The nanobody in this tutorial covers a patch of helix and neighbouring loops on a bacterial ribosomal-protein-alanine acetyltransferase, a surface where nonpolar side chains lie among charged ones. The structures and effects described here come from a computational model and, though plausible, have not been verified by experiment.

The target's sequence is: MHREPFDLIEGWPDNGGEGLRPGDLDRLLALLESIQPGSWSMDQLRNERSRSDGLGVWTCRGKVAVAALLGRIIVDELHILELVTAIADRRQGLAKRLLARAFMLAGRRGCSRALLELRASNHVAQRLYESVGFVVVGARPRYYGDGEAALLMTRPFDEVERGTPDGESIL

The starting binder's sequence is: EVQLVESGGGLVQAGGSLRLSCVASGITLEDDVMAWYRQPPGNERDWVATIIVDTGVYADSVKGRFTVSRDNAKNTLYLQMNSLEPEDTATYYCWDPDEEIWGQGTLVTVSS

Backbone model:
Amino acid sequence: MHREPFDLIEGWPDNGGEGLRPGDLDRLLALLESIQPGSWSMDQLRNERSRSDGLGVWTCRGKVAVAALLGRIIVDELHILELVTAIADRRQGLAKRLLARAFMLAGRRGCSRALLELRASNHVAQRLYESVGFVVVGARPRYYGDGEAALLMTRPFDEVERGTPDGESIL
Amino acid sequence: EVQLVESGGGLVQAGGSLRLSCVASGITLEDDVMAWYRQPPGNERDWVATIIVDTGVYADSVKGRFTVSRDNAKNTLYLQMNSLEPEDTATYYCWDPDEEIWGQGTLVTVSS
């Protein structure tokens, strides 16, 4: 069955032609507020966009942002800060597609693995992350404001994601 | 030339209601993103609501009280404000993120 196309936006860092469009931060804020109210402010999104170590990718259906991944590259690790999908667009593999793209982009920037933290009770997200190669490597007790623990998960990049063996960077 | 013009502000008693309008000219509004922001006296401009197509998304401080909508045939964005509180006193601005233009603002004063 053919589905309507989704456009992938590599919002930051700017790659010289497929960067942030006018209004993209507002679209991203609207998506994040619809899924996780109060989790991000416009000021926080502007700060993330301005960081040299930031990574932001999302998917639009037409003019509407429907899934997003926000991350940071710290040394050789991609730290995933946020991964959301609009309720109406779930179960279309958007989260997995964003993860795959983020791994390739981070690998080109020298990353060898990804890392994230999630609520210990979030079994749906845990299964998603496990399905793309993350494994639990630890926990942080009383990490969240309500006292819930965070699970720490990591995923090594494969050879294709890590790029050339000699580590040359063209970008 | 592209302009956004807000109207409908004024003085209202706490608990009351107002409807703000933002009329676009020089462009045709489309089913895309539009937003409302407000600037309380002596403070920074704060996000209030965003509409994408027909779906509104709201700041926590206004959820359940404010409703954003649009009428593309009239080229107009609306903000219905109910159960107004003195903390809602601000100049309200319409924002078109794709054109990167603000309206001139309309003042809302909520008296206690």

Residues are numbered sequentially along each chain, without an antibody numbering scheme. Each step makes one or more swaps in the parent, meaning the best binder so far.

## Step 1: P97K

Does the P97K variant gain or lose affinity for the target? It is predicted to lose affinity. In the parent, P97 of the CDR3 loop rests against target G23 and D26 and shares a backbone hydrogen bond with G23. With lysine there, the binder finds no reliable placement. Perhaps a positive charge is unwelcome near target R27, despite the acidic D26. The parent stays.

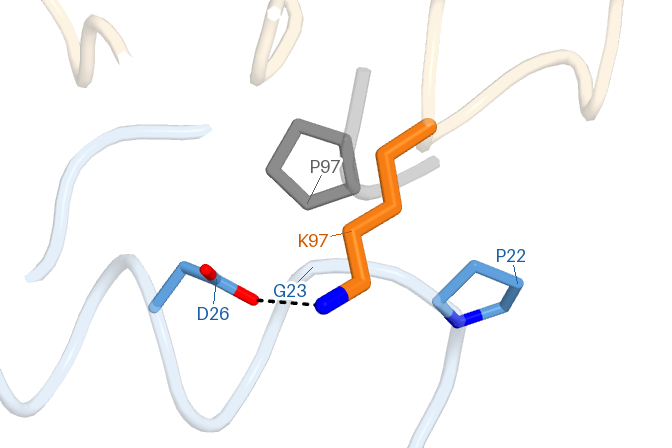
P97K is shown with the old side chain in gray, the new one in orange, and target P22, G23 and D26 in blue. In every panel, a dashed line is a polar contact in that particular model; some don't hold up in repeat predictions, and the text doesn't count them.

## Step 2: L29I+P97A

Briefly, what does L29I+P97A do to binding? It impairs predicted binding. Binder L29, in CDR1, has no lasting contact to lose, whereas P97 lies on target G23 and D26. Alanine removes proline's rigid ring and could loosen CDR3, but the variant cannot be placed with confidence, and neither swap can be blamed alone. The pair is set aside.

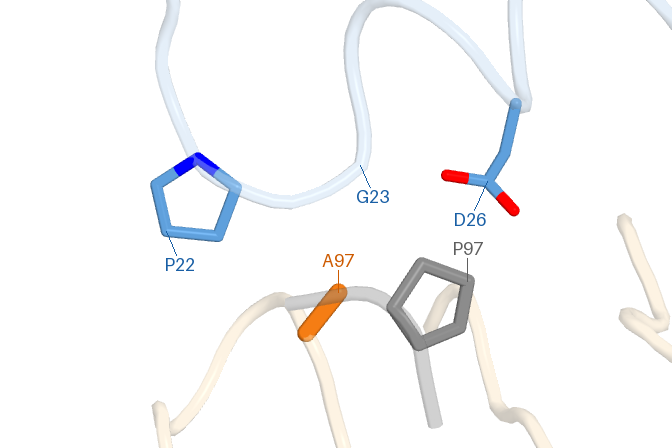
P97A is shown beside target P22, G23 and D26.

## Step 3: L29I+I52V

Would L29I+I52V tighten or loosen the grip on the target? It tightens the modelled grip. Binder position 29 makes no steady contact with either side chain. In CDR2, I52 touches target A30 and V64, while valine, one carbon smaller, keeps only A30. The smaller residue may sit more comfortably against the helix, though this step does not separate the swaps. Both enter the new parent.

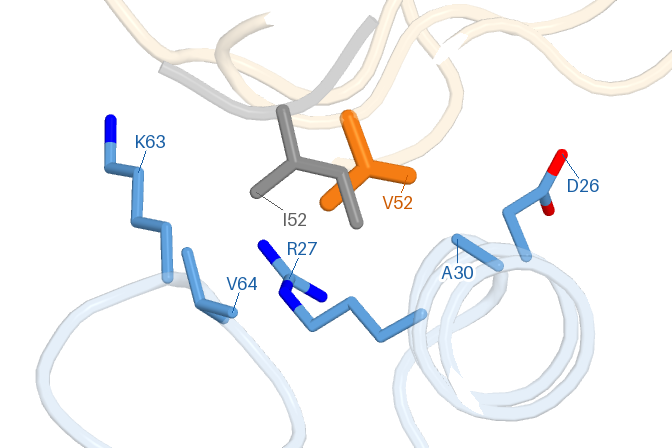
I52V is shown with target D26, R27, A30, K63 and V64.

## Step 4: V52F

Is affinity gained or lost with V52F? A great deal is predicted to be lost. The parent's V52 sits against target A30, and with phenylalanine in its place the binder has no convincing position. An aromatic ring probably needs more room than this face of the helix offers, so valine stays.

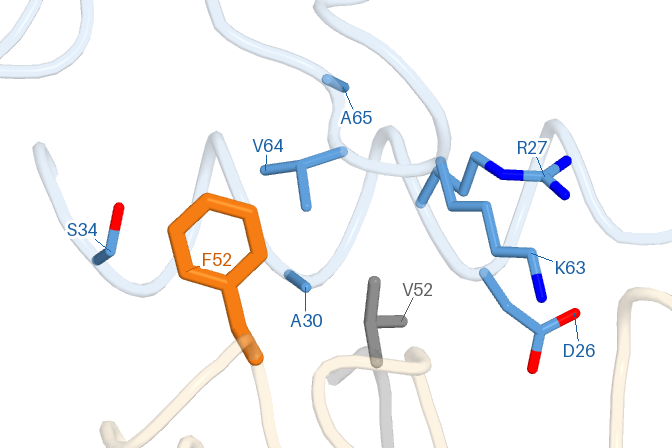
V52F is shown among target residues including D26, R27, A30 and V64.

## Step 5: E30K+D54T+G56P

In short, how does E30K+D54T+G56P affect binding? It improves computed binding. Binder residue 30, in CDR1, only grazes target K63 before and after, and CDR2 residues 54 and 56 have no stable contact in either design. The contacts therefore do not explain the gain, which might come from shedding negative charge or stiffening CDR2 with proline. All three swaps are carried forward.

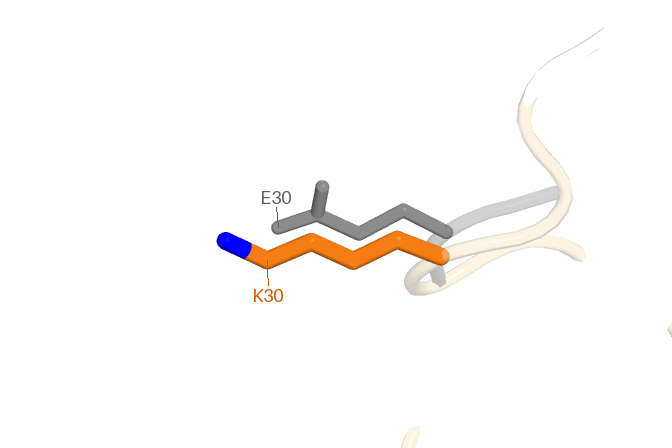
E30K is shown with no target residue near enough to draw.

## Step 6: V52I

Would V52I make the grip tighter or looser? Far looser, the prediction says. Binder V52 now nestles against target R27 and A30, and restoring isoleucine leaves no dependable arrangement of the complex. The starting binder did accommodate isoleucine, so the fit in this parent seems too close for even one extra carbon. Valine is kept.

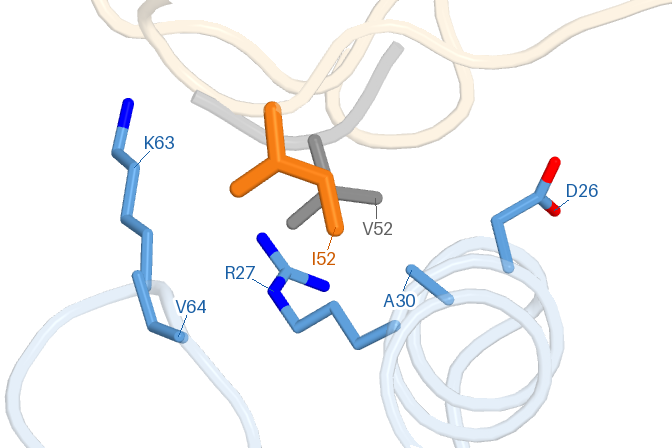
V52I is shown with target D26, R27, A30, K63 and V64.

## Step 7: D32N+P97S+D98Y

Does the D32N+P97S+D98Y variant gain or lose affinity? It loses predicted affinity. In CDR1, the salt bridge from D32 to target K63 becomes a hydrogen bond from asparagine. In CDR3, tyrosine gives up both D98's salt bridge to target R27 and its hydrogen bond to the G23 backbone. Serine keeps proline's contact with target P22 but not G23.

Elsewhere, binder W95 reaches target P22, and binder Y37 loses a hydrogen bond to target R46. Removing the acidic partners of two basic residues is a plausible cause, though no swap is isolated. The parent stands.

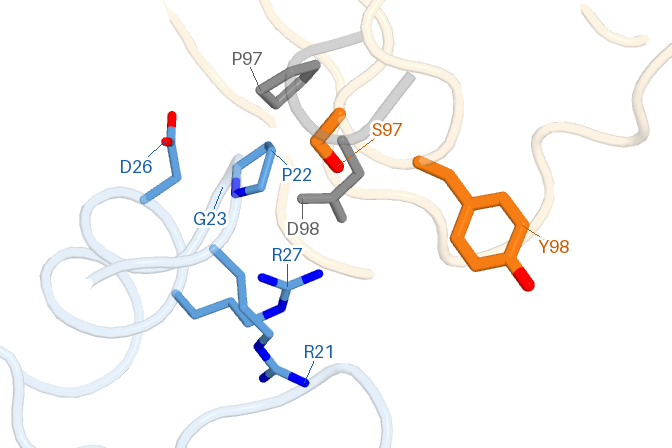
P97S and D98Y are shown with target R21, P22, G23, D26 and R27.

## Step 8: P97A

Briefly, what does P97A alone do to binding? It improves modelled binding and is carried forward. Proline touches target P22 and G23, while alanine touches only P22. Around it, binder W95 gains contact with target P22 and binder D98 with target K63, although binder V53 eases off target V64.

A smaller, less constrained residue may let its CDR3 neighbours settle in. The same swap belonged to a losing pair in step 2, so its effect appears to depend on the surrounding sequence.

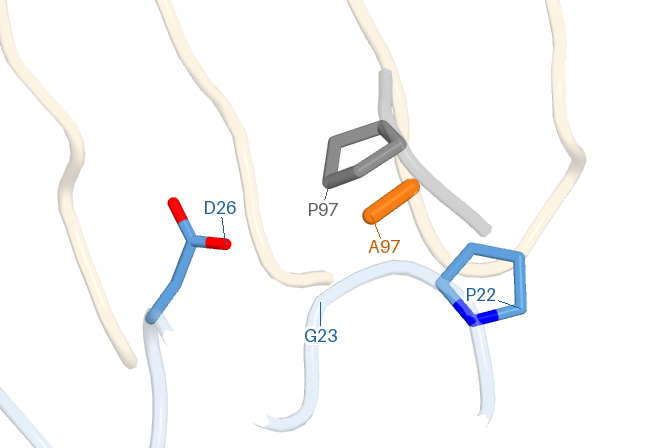
P97A is shown next to target P22, G23 and D26.

## Step 9: T28D

Would T28D tighten or loosen the grip? Likely neither, by the prediction. Threonine and aspartate alike make no sustained target contact from this CDR1 position, so the added charge presumably has nothing to act on. The parent is retained.

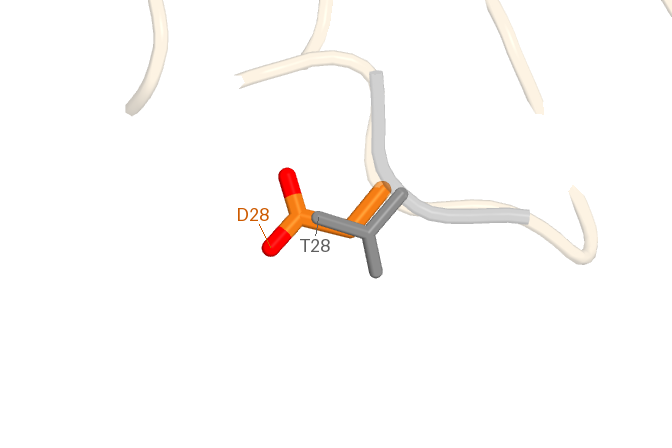
T28D is shown with no target residue in drawing range.

## Step 10: E99N

Does E99N gain or lose affinity for the target? Neither; computed affinity is about the same. Although binder residue 99 lies between two CDR3 residues that touch the target, it has no steady partner as glutamate or asparagine. The swap is not kept.

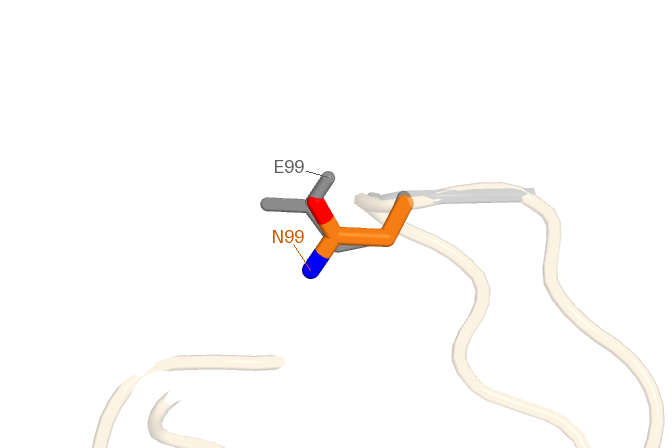
E99N is shown with no target residue close enough to include.

## Step 11: T28D+E99N

What does T28D+E99N do to binding? It has little predicted effect. Both binder positions remain without lasting contacts, and combining two neutral swaps reveals no cooperation between them. The parent is unchanged.

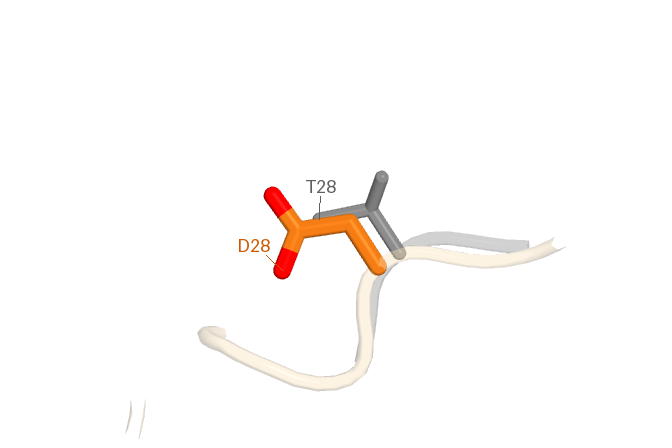
T28D is shown without target residues, as none lies close enough.

## Step 12: A97R

Would A97R tighten or loosen the hold on the target? It loosens the modelled hold greatly. Binder A97 tucks against target P22, whereas the arginine variant has no trustworthy placement. Together with lysine in step 1, this suggests that a long, positive side chain suits the spot poorly, possibly because target R27 is nearby. Alanine stays.

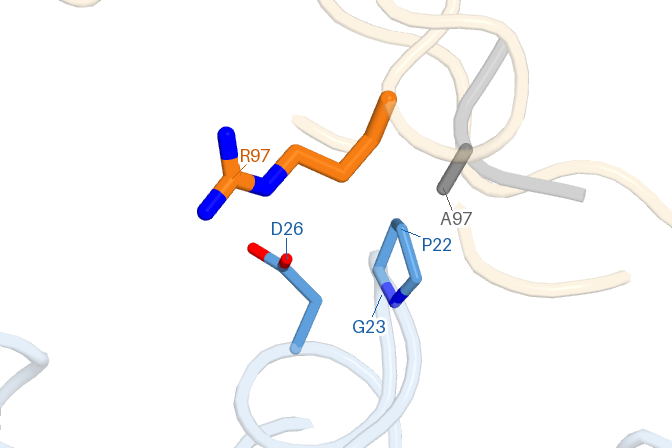
A97R is shown beside target P22, G23 and D26.

## Step 13: K30E+V53A+E99R

Is affinity gained or lost with K30E+V53A+E99R? Predicted affinity falls sharply. Binder positions 30 and 99 have no steady contacts before or after, and CDR2 position 53 merely brushes target V64 either way. Elsewhere, binder D98 gains a salt bridge to target K63, while binder A97 loses touch with target P22. These shifts hint at a rearranged CDR3 but hardly account for so large a loss. None of the swaps is kept.

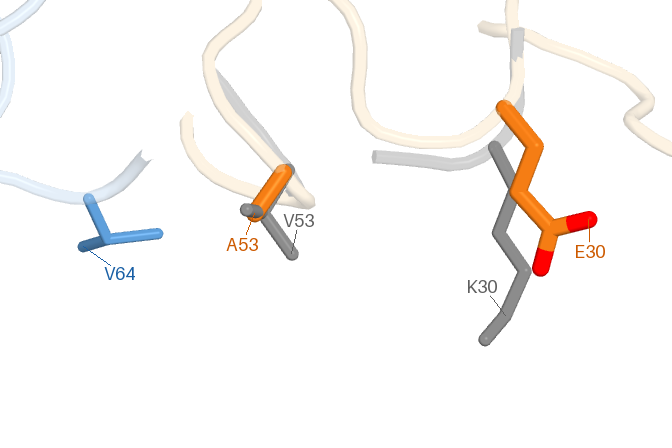
V53A and K30E are shown with target V64.

## Step 14: W95T+A97M+E100Y

Briefly, how does W95T+A97M+E100Y affect binding? Computed binding hardly changes. Within CDR3, threonine loses W95's contact with target P22, methionine extends alanine's reach from P22 to G23 and D26 as well, and tyrosine leans on P22 as E100 does. Gain and loss may cancel. Position 97 can evidently hold a long, uncharged side chain, at least in this company, but the parent stays.

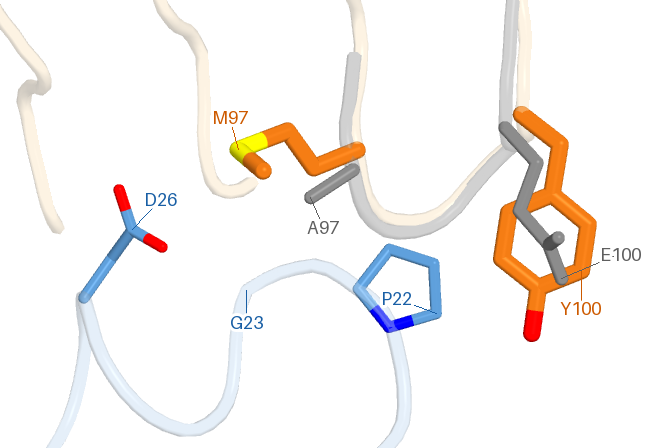
A97M and E100Y are shown with target P22, G23 and D26.

## Step 15: T50I+T55I+A97Y

Would T50I+T55I+A97Y tighten or loosen the grip? It is expected to loosen it severely. In the parent's CDR2, T50 lies against target D26 and hydrogen bonds to it, and T55 touches target A30. In CDR3, A97 meets target P22.

The variant cannot be positioned reliably. Isoleucine lacks the hydroxyl that lets a threonine side chain bond to aspartate, and all three swaps add bulk, so any of them could contribute. All are dropped.

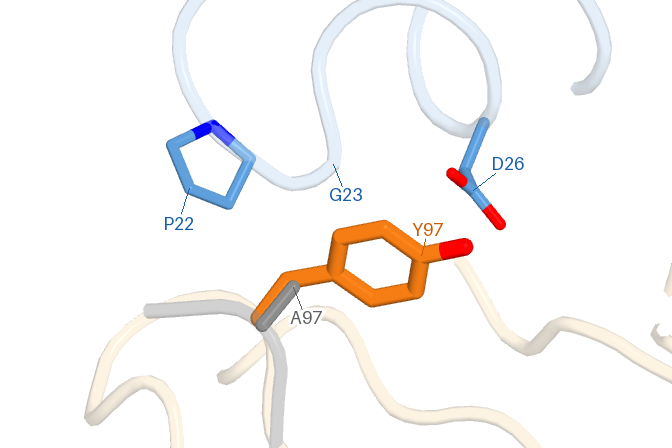
A97Y is shown laid onto the parent's pose, with target P22, G23 and D26.

## Step 16: V52L+T55L+D98N

Does the V52L+T55L+D98N variant gain or lose affinity? It loses heavily in the prediction. The parent's V52 fits against target D26, R27 and A30, its T55 adjoins A30, and its D98 forms a salt bridge with R27 while touching target K63.

No clear binding position emerges for the variant. The leucines may crowd the helix, and neutral asparagine cannot form a salt bridge, but their shares of the loss are unknown. The parent is kept.

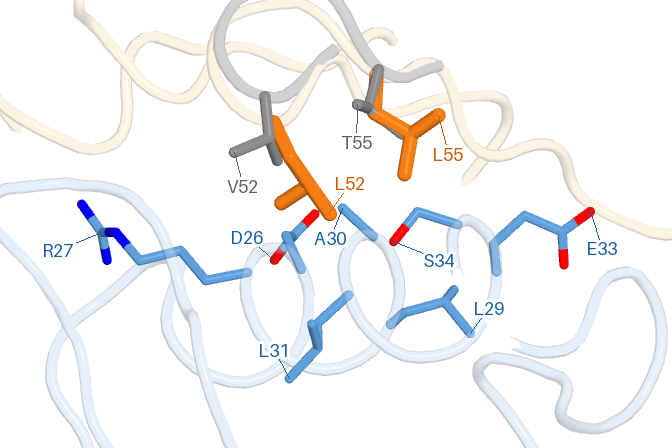
V52L and T55L are shown laid onto the parent's pose, with target residues including D26, R27, A30 and E33.

## Step 17: D31E

In short, what does D31E do to binding? Next to nothing, according to the model. This CDR1 residue only skims target K63 as either aspartate or glutamate, so the same charge on a longer side chain adds no firm contact. The parent stays.

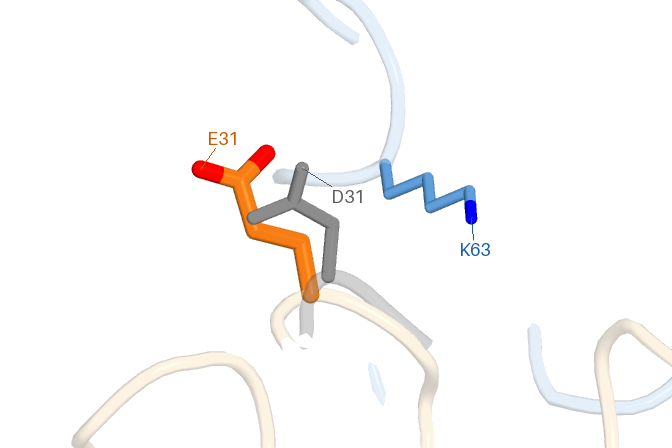
D31E is shown with target K63.

## The resulting binder

The best design is the parent formed in step 8, which carries L29I+E30K+I52V+D54T+G56P+P97A. It is predicted to bind far better than the starting binder, and its interface is modelled with confidence.

Its sequence is: EVQLVESGGGLVQAGGSLRLSCVASGITIKDDVMAWYRQPPGNERDWVATIVVTTPVYADSVKGRFTVSRDNAKNTLYLQMNSLEPEDTATYYCWDADEEIWGQGTLVTVSS

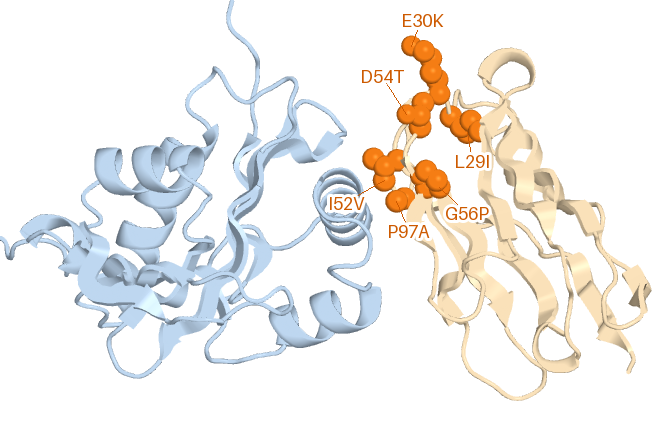
The whole final complex is shown with the target in pale blue, the binder in pale orange, and side chains that differ from the start as orange spheres.

So what does this target want from a binder? Against its helix, the predictions favor compact CDR2 side chains: valine at 52 on target D26, R27 and A30, a hydrogen-bonding threonine at 50 for D26, and threonine at 55 beside A30. Binder V33, W47 and V57 extend the nonpolar contact along the helix and to target M42, though no step tests them.

The predictions also favor acids at binder positions 32 and 98, paired with target K63 and R27 respectively. For these acids and both threonines, the evidence comes from contacts and combined swaps. Around target P22, the model favors alanine at binder position 97, flanked by W95 and E100, although a threonine, methionine and tyrosine trio does about as well.

The predictions argue against side chains larger than valine at binder position 52, a positive charge at 97, and combinations that remove the salt bridges or add bulk at 50 and 55. They give little reason to alter binder positions 28 and 31, which have almost no contact with the target.